How can a small protein grip a surface that mixes exposed backbone, charged side chains and greasy patches? Polar groups that give up water need new partners, while nonpolar ones need a close fit. That is the problem posed by this site on a GNAT family N-acetyltransferase from Kurthia, faced here by a 91-residue minibinder.

Target sequence: MKISQLTTESVEQAARLLNEYRVTFHQPTDLPLARWFVKERLKQDESIVFLAWLGEEAVGFVQLYPIFSTISLKRAYILNDLYVAKEARKYGAATQLIEACYTYAKAHNARFVALETGTENDNAQKLYEKMGFIEETDVMHLIKYFDEHESPSPNVVIKT

Starting binder: MTEQERRERIRAELRRLAAEIDQIAAENPDDPDDEDNPNGGSSEAADEFLGKIAELLRRLGMSDDKVFREIKRAKQSPPKVIERIEKLLNR

All structures and binding changes here are computed by a model, not measured. Each trial makes one or more mutations in the template, the best binder so far, and is judged against it.

Q: Is the binder weaker or stronger with D64N?

A: Stronger, by prediction. In the binder's third helix, Asn64 does what the aspartate did, making a backbone hydrogen bond with target Gln27 and resting against target Pro28. Elsewhere, binder Ser42 gains a backbone hydrogen bond to target Lys86. Removing a negative charge may help, but the unchanged local contacts do not explain the gain. D64N is carried forward.

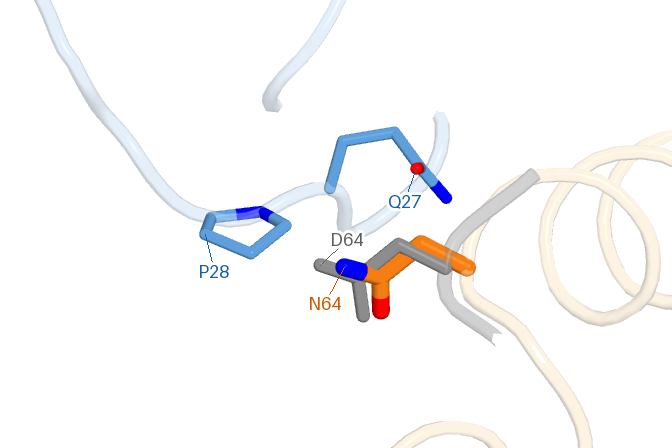
D64N beside target Gln27 and Pro28, with the old side chain gray, the new one orange and target residues blue. These views use one predicted model apiece and draw its polar contacts as dashes; some don't hold up in repeat predictions, and the text doesn't count them.

Q: What does M62Y do to complex formation with the target?

A: Complex formation is predicted to be disfavoured. Neither methionine nor tyrosine at this loop position keeps steady contact with the target. Packing against target Tyr145 passes from binder Lys66 to Arg69, so the bulkier ring may nudge the neighbouring helix, though the cause is unclear. The template keeps Met62.

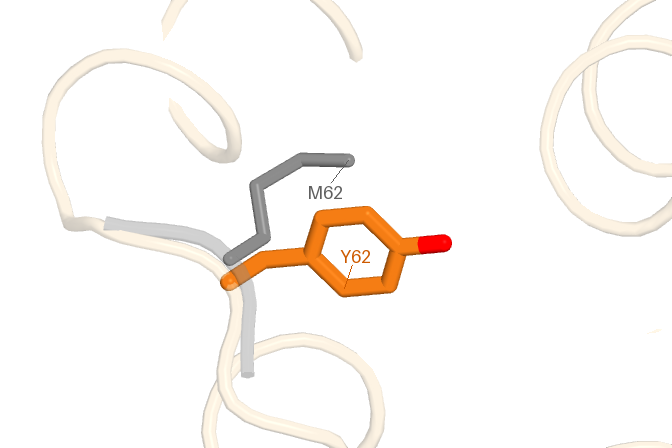
M62Y, with no target residue near enough to draw.

Q: How would binding shift if the binder took on F68V?

A: It is predicted to weaken greatly. Binder Phe68, in the third helix, lies against target Phe25, whereas valine only grazes target Gln27. Binder Asn64 also loses its hold on target Gln27 and Pro28, and new contacts elsewhere do not compensate. Valine is hydrophobic too, but probably too short to replace the packing of one ring on another.

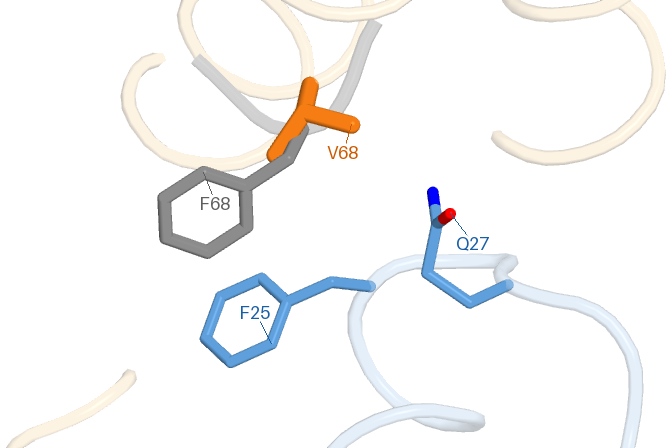
F68V with target Phe25 and Gln27.

Q: Consider D36L, P38M, K66V and Q76Y together. Do they raise, lower or preserve binding?

A: They lower predicted binding sharply, and the variant cannot be placed reliably on the target. In the template, loop residue Asp36 hydrogen-bonds to the target backbone from Lys90 through Ala94, which a leucine side chain cannot do. Binder Pro38, Lys66 and Gln76 also have target partners to lose, including Leu82, Tyr145 and Asn121 respectively, so no single mutation can be blamed.

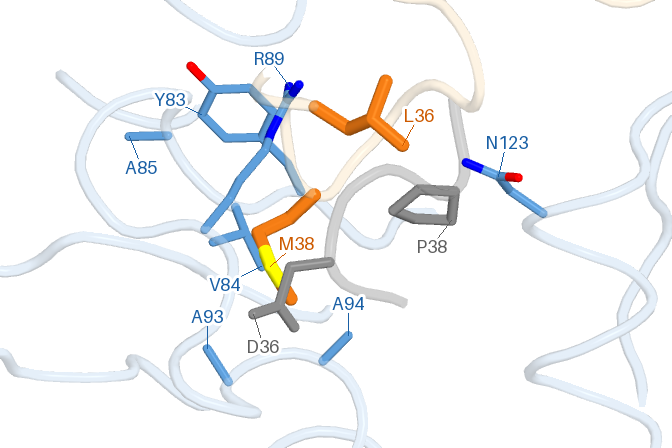
D36L and P38M laid onto the template's pose, near target Val84, Arg89, Ala93 and Asn123.

Q: Weaker or stronger: the binder with P32L, D36M, D47Y and G51H?

A: Much weaker in the model, with no dependable binding arrangement. Methionine cannot reproduce the hydrogen bonds of binder Asp36. In the second helix, binder Asp47 bonds to target His26 and Gly51 just reaches it, so two new rings could crowd that histidine. Binder Pro32 only brushes target Asn123 and Lys126. The individual effects cannot be separated.

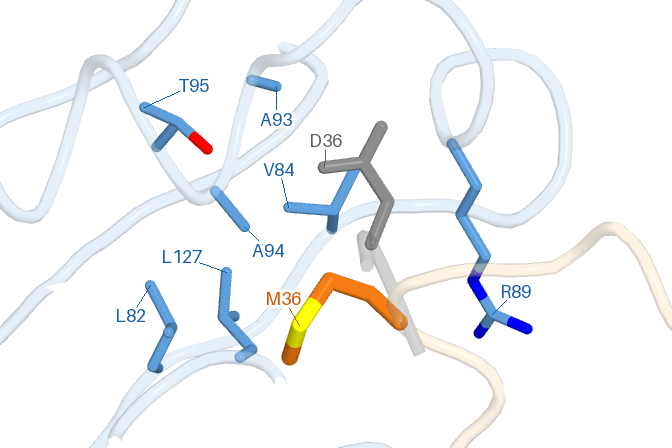
D36M among target Val84, Arg89, Ala93 and Ala94.

Q: What is the expected effect of D36N on complex formation?

A: It is predicted to be strongly disfavoured. Binder Asn36 bonds to the backbone of target Arg89, but the aspartate's network with target Lys90 through Ala94 is gone. The salt bridge from binder Asp31 to target Lys90 and the hydrogen bond from binder Asn37 to target Arg89 also disappear.

Asparagine is nearly the same size as aspartate, which points to chemistry as the cause. Where a loop enters a helix, as the target's does here, free backbone NH groups often cradle an anion. A carboxylate would suit such a pocket far better than a neutral amide or a nonpolar chain.

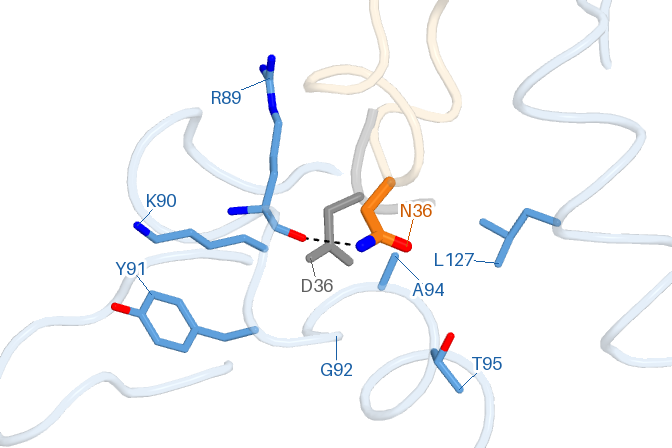
D36N with target Arg89, Lys90, Tyr91, Gly92 and Ala94.

Q: How would binding respond to D36A, D65E, F68E and I71E?

A: It would be expected to weaken severely, and the model finds no trustworthy placement. Alanine removes the carboxylate of binder Asp36, while glutamates replace binder Phe68 and Ile71, both of which cover target Phe25. Charges are probably poor partners for that ring. D65E also lengthens an acid already near target Glu148. Any of these could contribute.

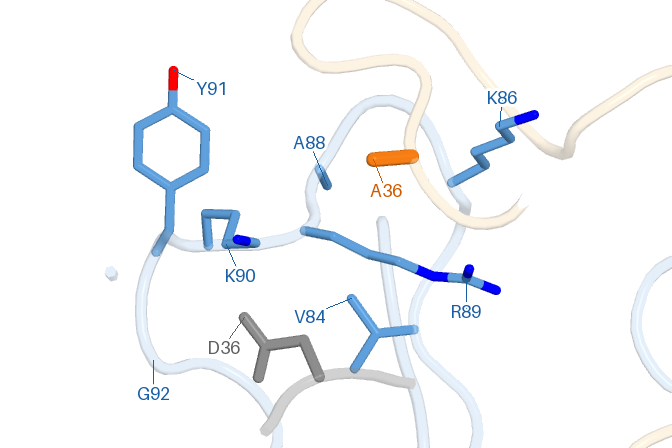
D36A laid onto the template's pose, near target Val84, Arg89, Lys90 and Gly92.

Q: Take P32R, D47K, K66Y and R69W. Is binding raised, lowered or preserved?

A: Predicted binding is lowered a great deal, and the bound geometry is uncertain. In the template, Asp47 hydrogen-bonds to target His26, while binder Lys66 leans on target Tyr145 and binder Arg69 hydrogen-bonds to it. Large aromatics may not fit there, and an arginine at binder position 32 could be repelled by target Lys126, but neither idea is tested alone.

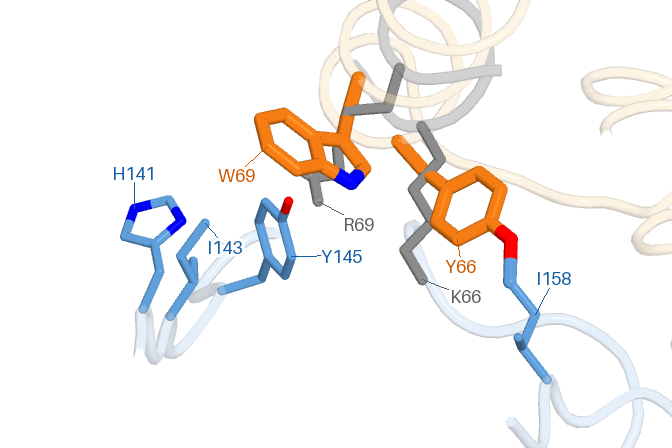
R69W and K66Y with target His141, Ile143, Tyr145 and Ile158.

Q: Is a binder carrying N39L, L50R, R69M and R84M weaker or stronger?

A: Far weaker, as computed, with no convincing complex. Three polar binder residues turn nonpolar: Asn39, which bonds to the backbone of target Leu82; Arg69, which bonds to target Tyr145; and Arg84, which forms a salt bridge with target Glu120. L50R meanwhile adds charge near target His26. Lost polar pairing is a plausible shared cause.

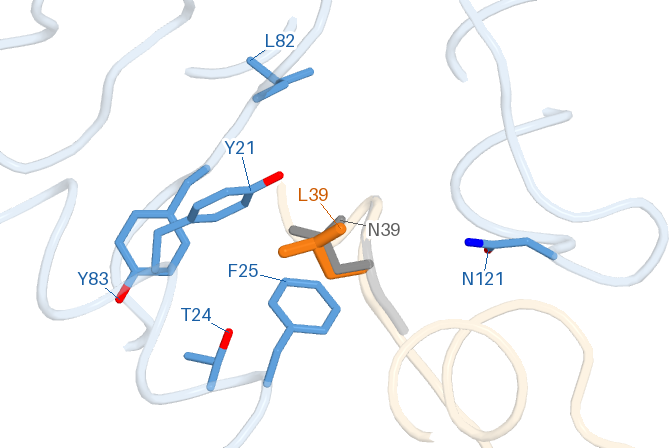
N39L among target Tyr21, Thr24, Phe25 and Leu82.

Q: How do E35D, G51T, A54Y and N64Q affect complex formation?

A: It is predicted to be heavily disfavoured, leaving the new contacts unknown. E35D shortens a loop side chain that lies on target Leu127 and pairs with target Lys130. G51T and A54Y add bulk beside target His26, and N64Q lengthens the residue next to target Pro28. Altered reach, crowding or both may be responsible.

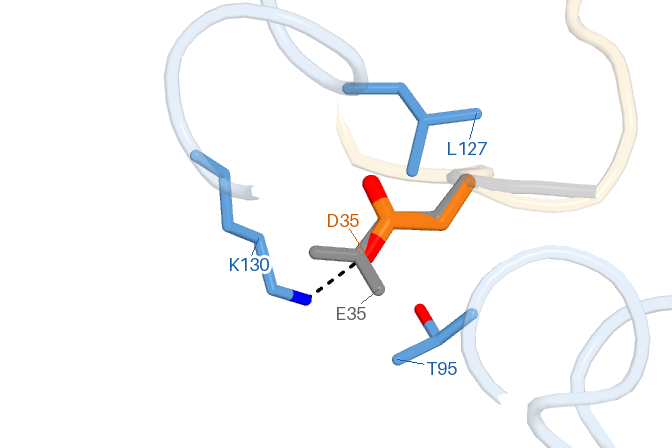
E35D with target Thr95, Leu127 and Lys130.

Q: Which way, if any, would binding move with P38D?

A: It would likely weaken, according to the model. At this loop position, binder Asp38 keeps proline's contact with target Leu82 and its backbone hydrogen bond to target Asn121. It trades packing on target Ala124 for packing and a hydrogen bond with target Tyr128. That bond may not repay the cost of partly burying a charge and giving up proline's rigidity.

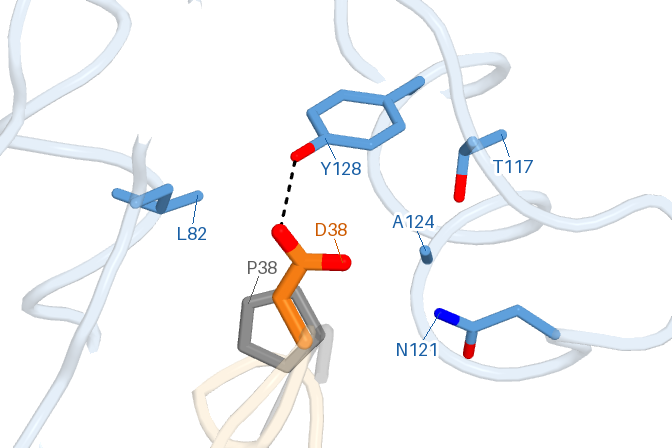
P38D with target Leu82, Asn121, Ala124 and Tyr128.

Q: Consider R58I, K75R, K80F and R84N. Do they raise, lower or preserve binding?

A: They lower modelled binding steeply, and no reliable placement emerges. In the template, Arg58 and Lys75 hydrogen-bond to the target backbone at His26 and Thr24 respectively. Binder Lys80 and Arg84, in the fourth helix, meet target Glu120. Isoleucine cannot supply arginine's bond, and that glutamate loses two positive neighbours, but each mutation's share is unknown.

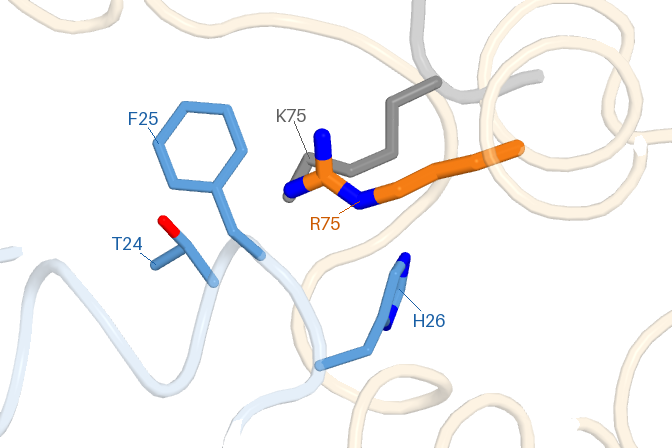
K75R beside target Thr24, Phe25 and His26.

Q: Weaker or stronger: the binder with N39V?

A: Much weaker, by prediction. Valine still touches target Phe25 and adds target Tyr21, but the hydrogen bond from binder Asn39 to the backbone of target Leu82 is lost. More distant contacts made by binder Asn64 and Lys66 go too. The asparagine probably helps position the binder's loop in a way that nonpolar packing cannot.

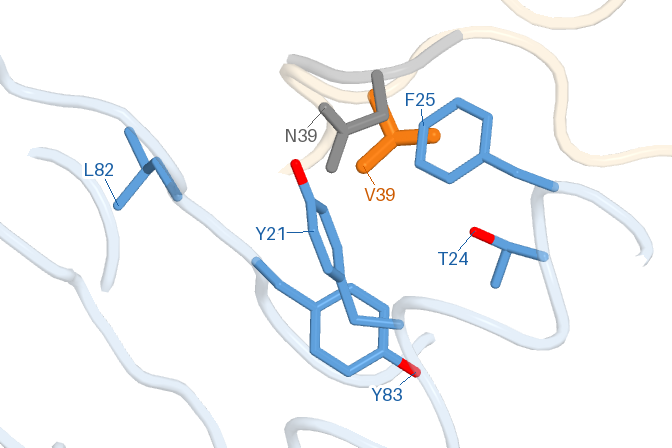
N39V among target Tyr21, Phe25, Leu82 and Tyr83.

Q: What happens to complex formation with P38A, D47E, G51A and K80A?

A: It is predicted to be strongly disfavoured. Binder Ala38 loses proline's packing on target Ala124, and binder Ala80 has no steady contact with target Glu120. At target His26, binder Glu47 keeps the side-chain hydrogen bond but not the backbone one, and binder Ala51 remains marginal. Although unmutated, binder Asn39 switches its bond from target Leu82 to Thr24. Several modest losses may add up.

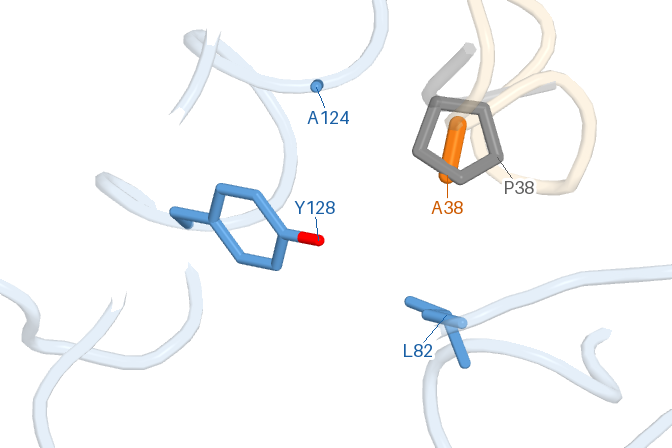
P38A with target Leu82, Ala124 and Tyr128.

Q: How would binding shift if the binder took on S42A?

A: It is expected to weaken. Binder Ser42 makes a backbone hydrogen bond to target Lys86, while alanine has no lasting target contact. Since alanine has the same backbone, the effect is probably indirect: the serine hydroxyl may help hold the loop in shape. The template still carries only D64N.

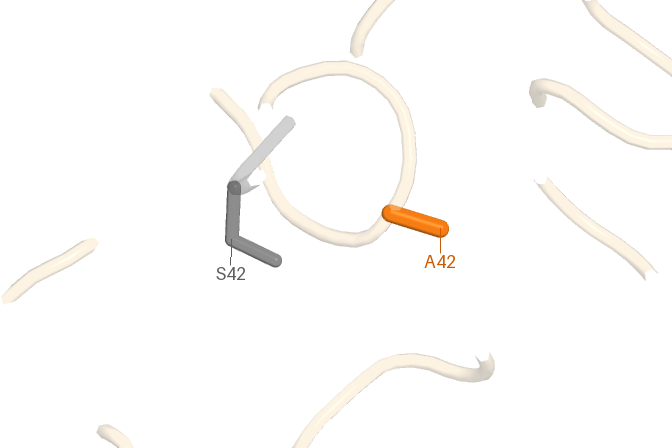
S42A, with the earlier binder laid onto the variant's pose and no target residue near enough to draw.

Q: Consider R11K, L14A, E35L and K75G. Do they raise, lower or preserve binding?

A: They raise predicted binding. Binder positions 11 and 14, in the first helix, have no steady target contact before or after. Binder Leu35 gives up glutamate's salt bridge to target Lys130 but lies against target Lys126, Leu127 and Lys130, where the lysines' hydrocarbon stems may welcome a nonpolar partner. Binder Gly75 drops lysine's contacts with target Thr24 and Phe25 and only skims target Glu120 and Asn121.

Elsewhere, binder Asn37 gains a backbone hydrogen bond to target Asn123, and binder Pro38 and Leu50 settle against target Leu127 and His26 respectively, while binder Gln76 leaves target Asn121. No one mutation can be credited, and all four are carried forward.

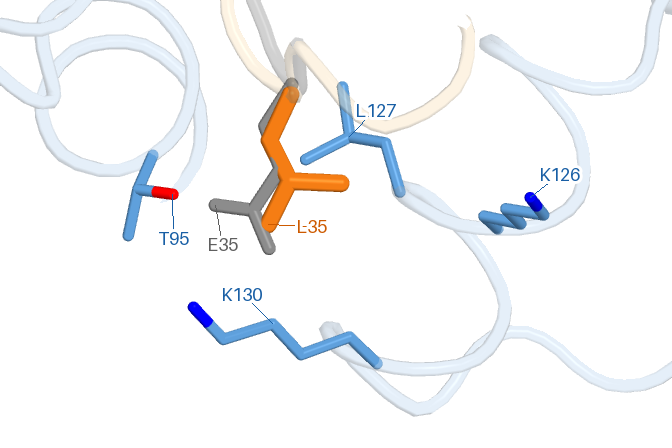
E35L with target Thr95, Lys126, Leu127 and Lys130.

The best design overall combines R11K, L14A, E35L, D64N and K75G. It is predicted to bind far better than the starting binder, and its interface is modelled with confidence.

Final binder: MTEQERRERIKAEARRLAAEIDQIAAENPDDPDDLDNPNGGSSEAADEFLGKIAELLRRLGMSNDKVFREIKRAGQSPPKVIERIEKLLNR

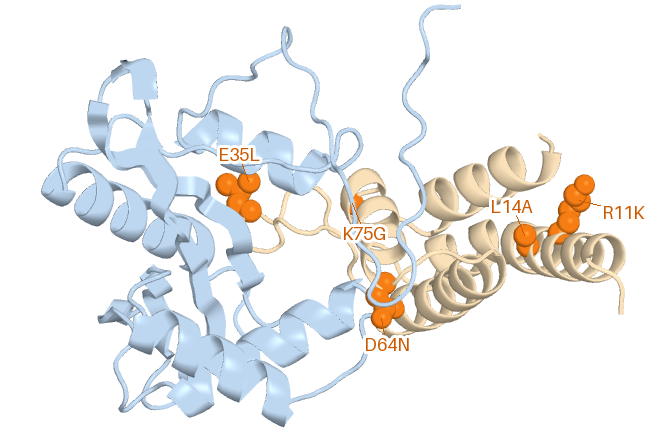
The final complex, with the target pale blue, the binder pale orange and side chains that differ from the start as orange spheres.

The predictions favour, most clearly, an aspartate at binder position 36, facing the target backbone from Lys90 through Ala94. In the same binder loop, they favour Asn39 bonding to the backbone of target Leu82, Pro38 packing on that leucine, and Ser42 near target Lys86. On the third helix, binder Phe68 supplies a large hydrophobic ring for target Phe25, and neutral Asn64 is preferred to aspartate.

Other preferences are less certain because they rest on grouped mutations. The best design places Leu35 against target Leu127 and its neighbouring lysines, and has glycine at position 75. It keeps Asp47 and Arg58 bonded to target His26, Ile71 on target Phe25, Arg69 bonded to target Tyr145, and basic side chains near target Glu120.

In the binder, the predictions argue against neutralising Asp36, shrinking Phe68, making Asn39 nonpolar or putting an acid at position 38. They also call for care at Met62, which has no steady target contact, and with added bulk around target His26. What they reward is hydrophobic packing that leaves the loop's hydrogen bonds to the target backbone intact.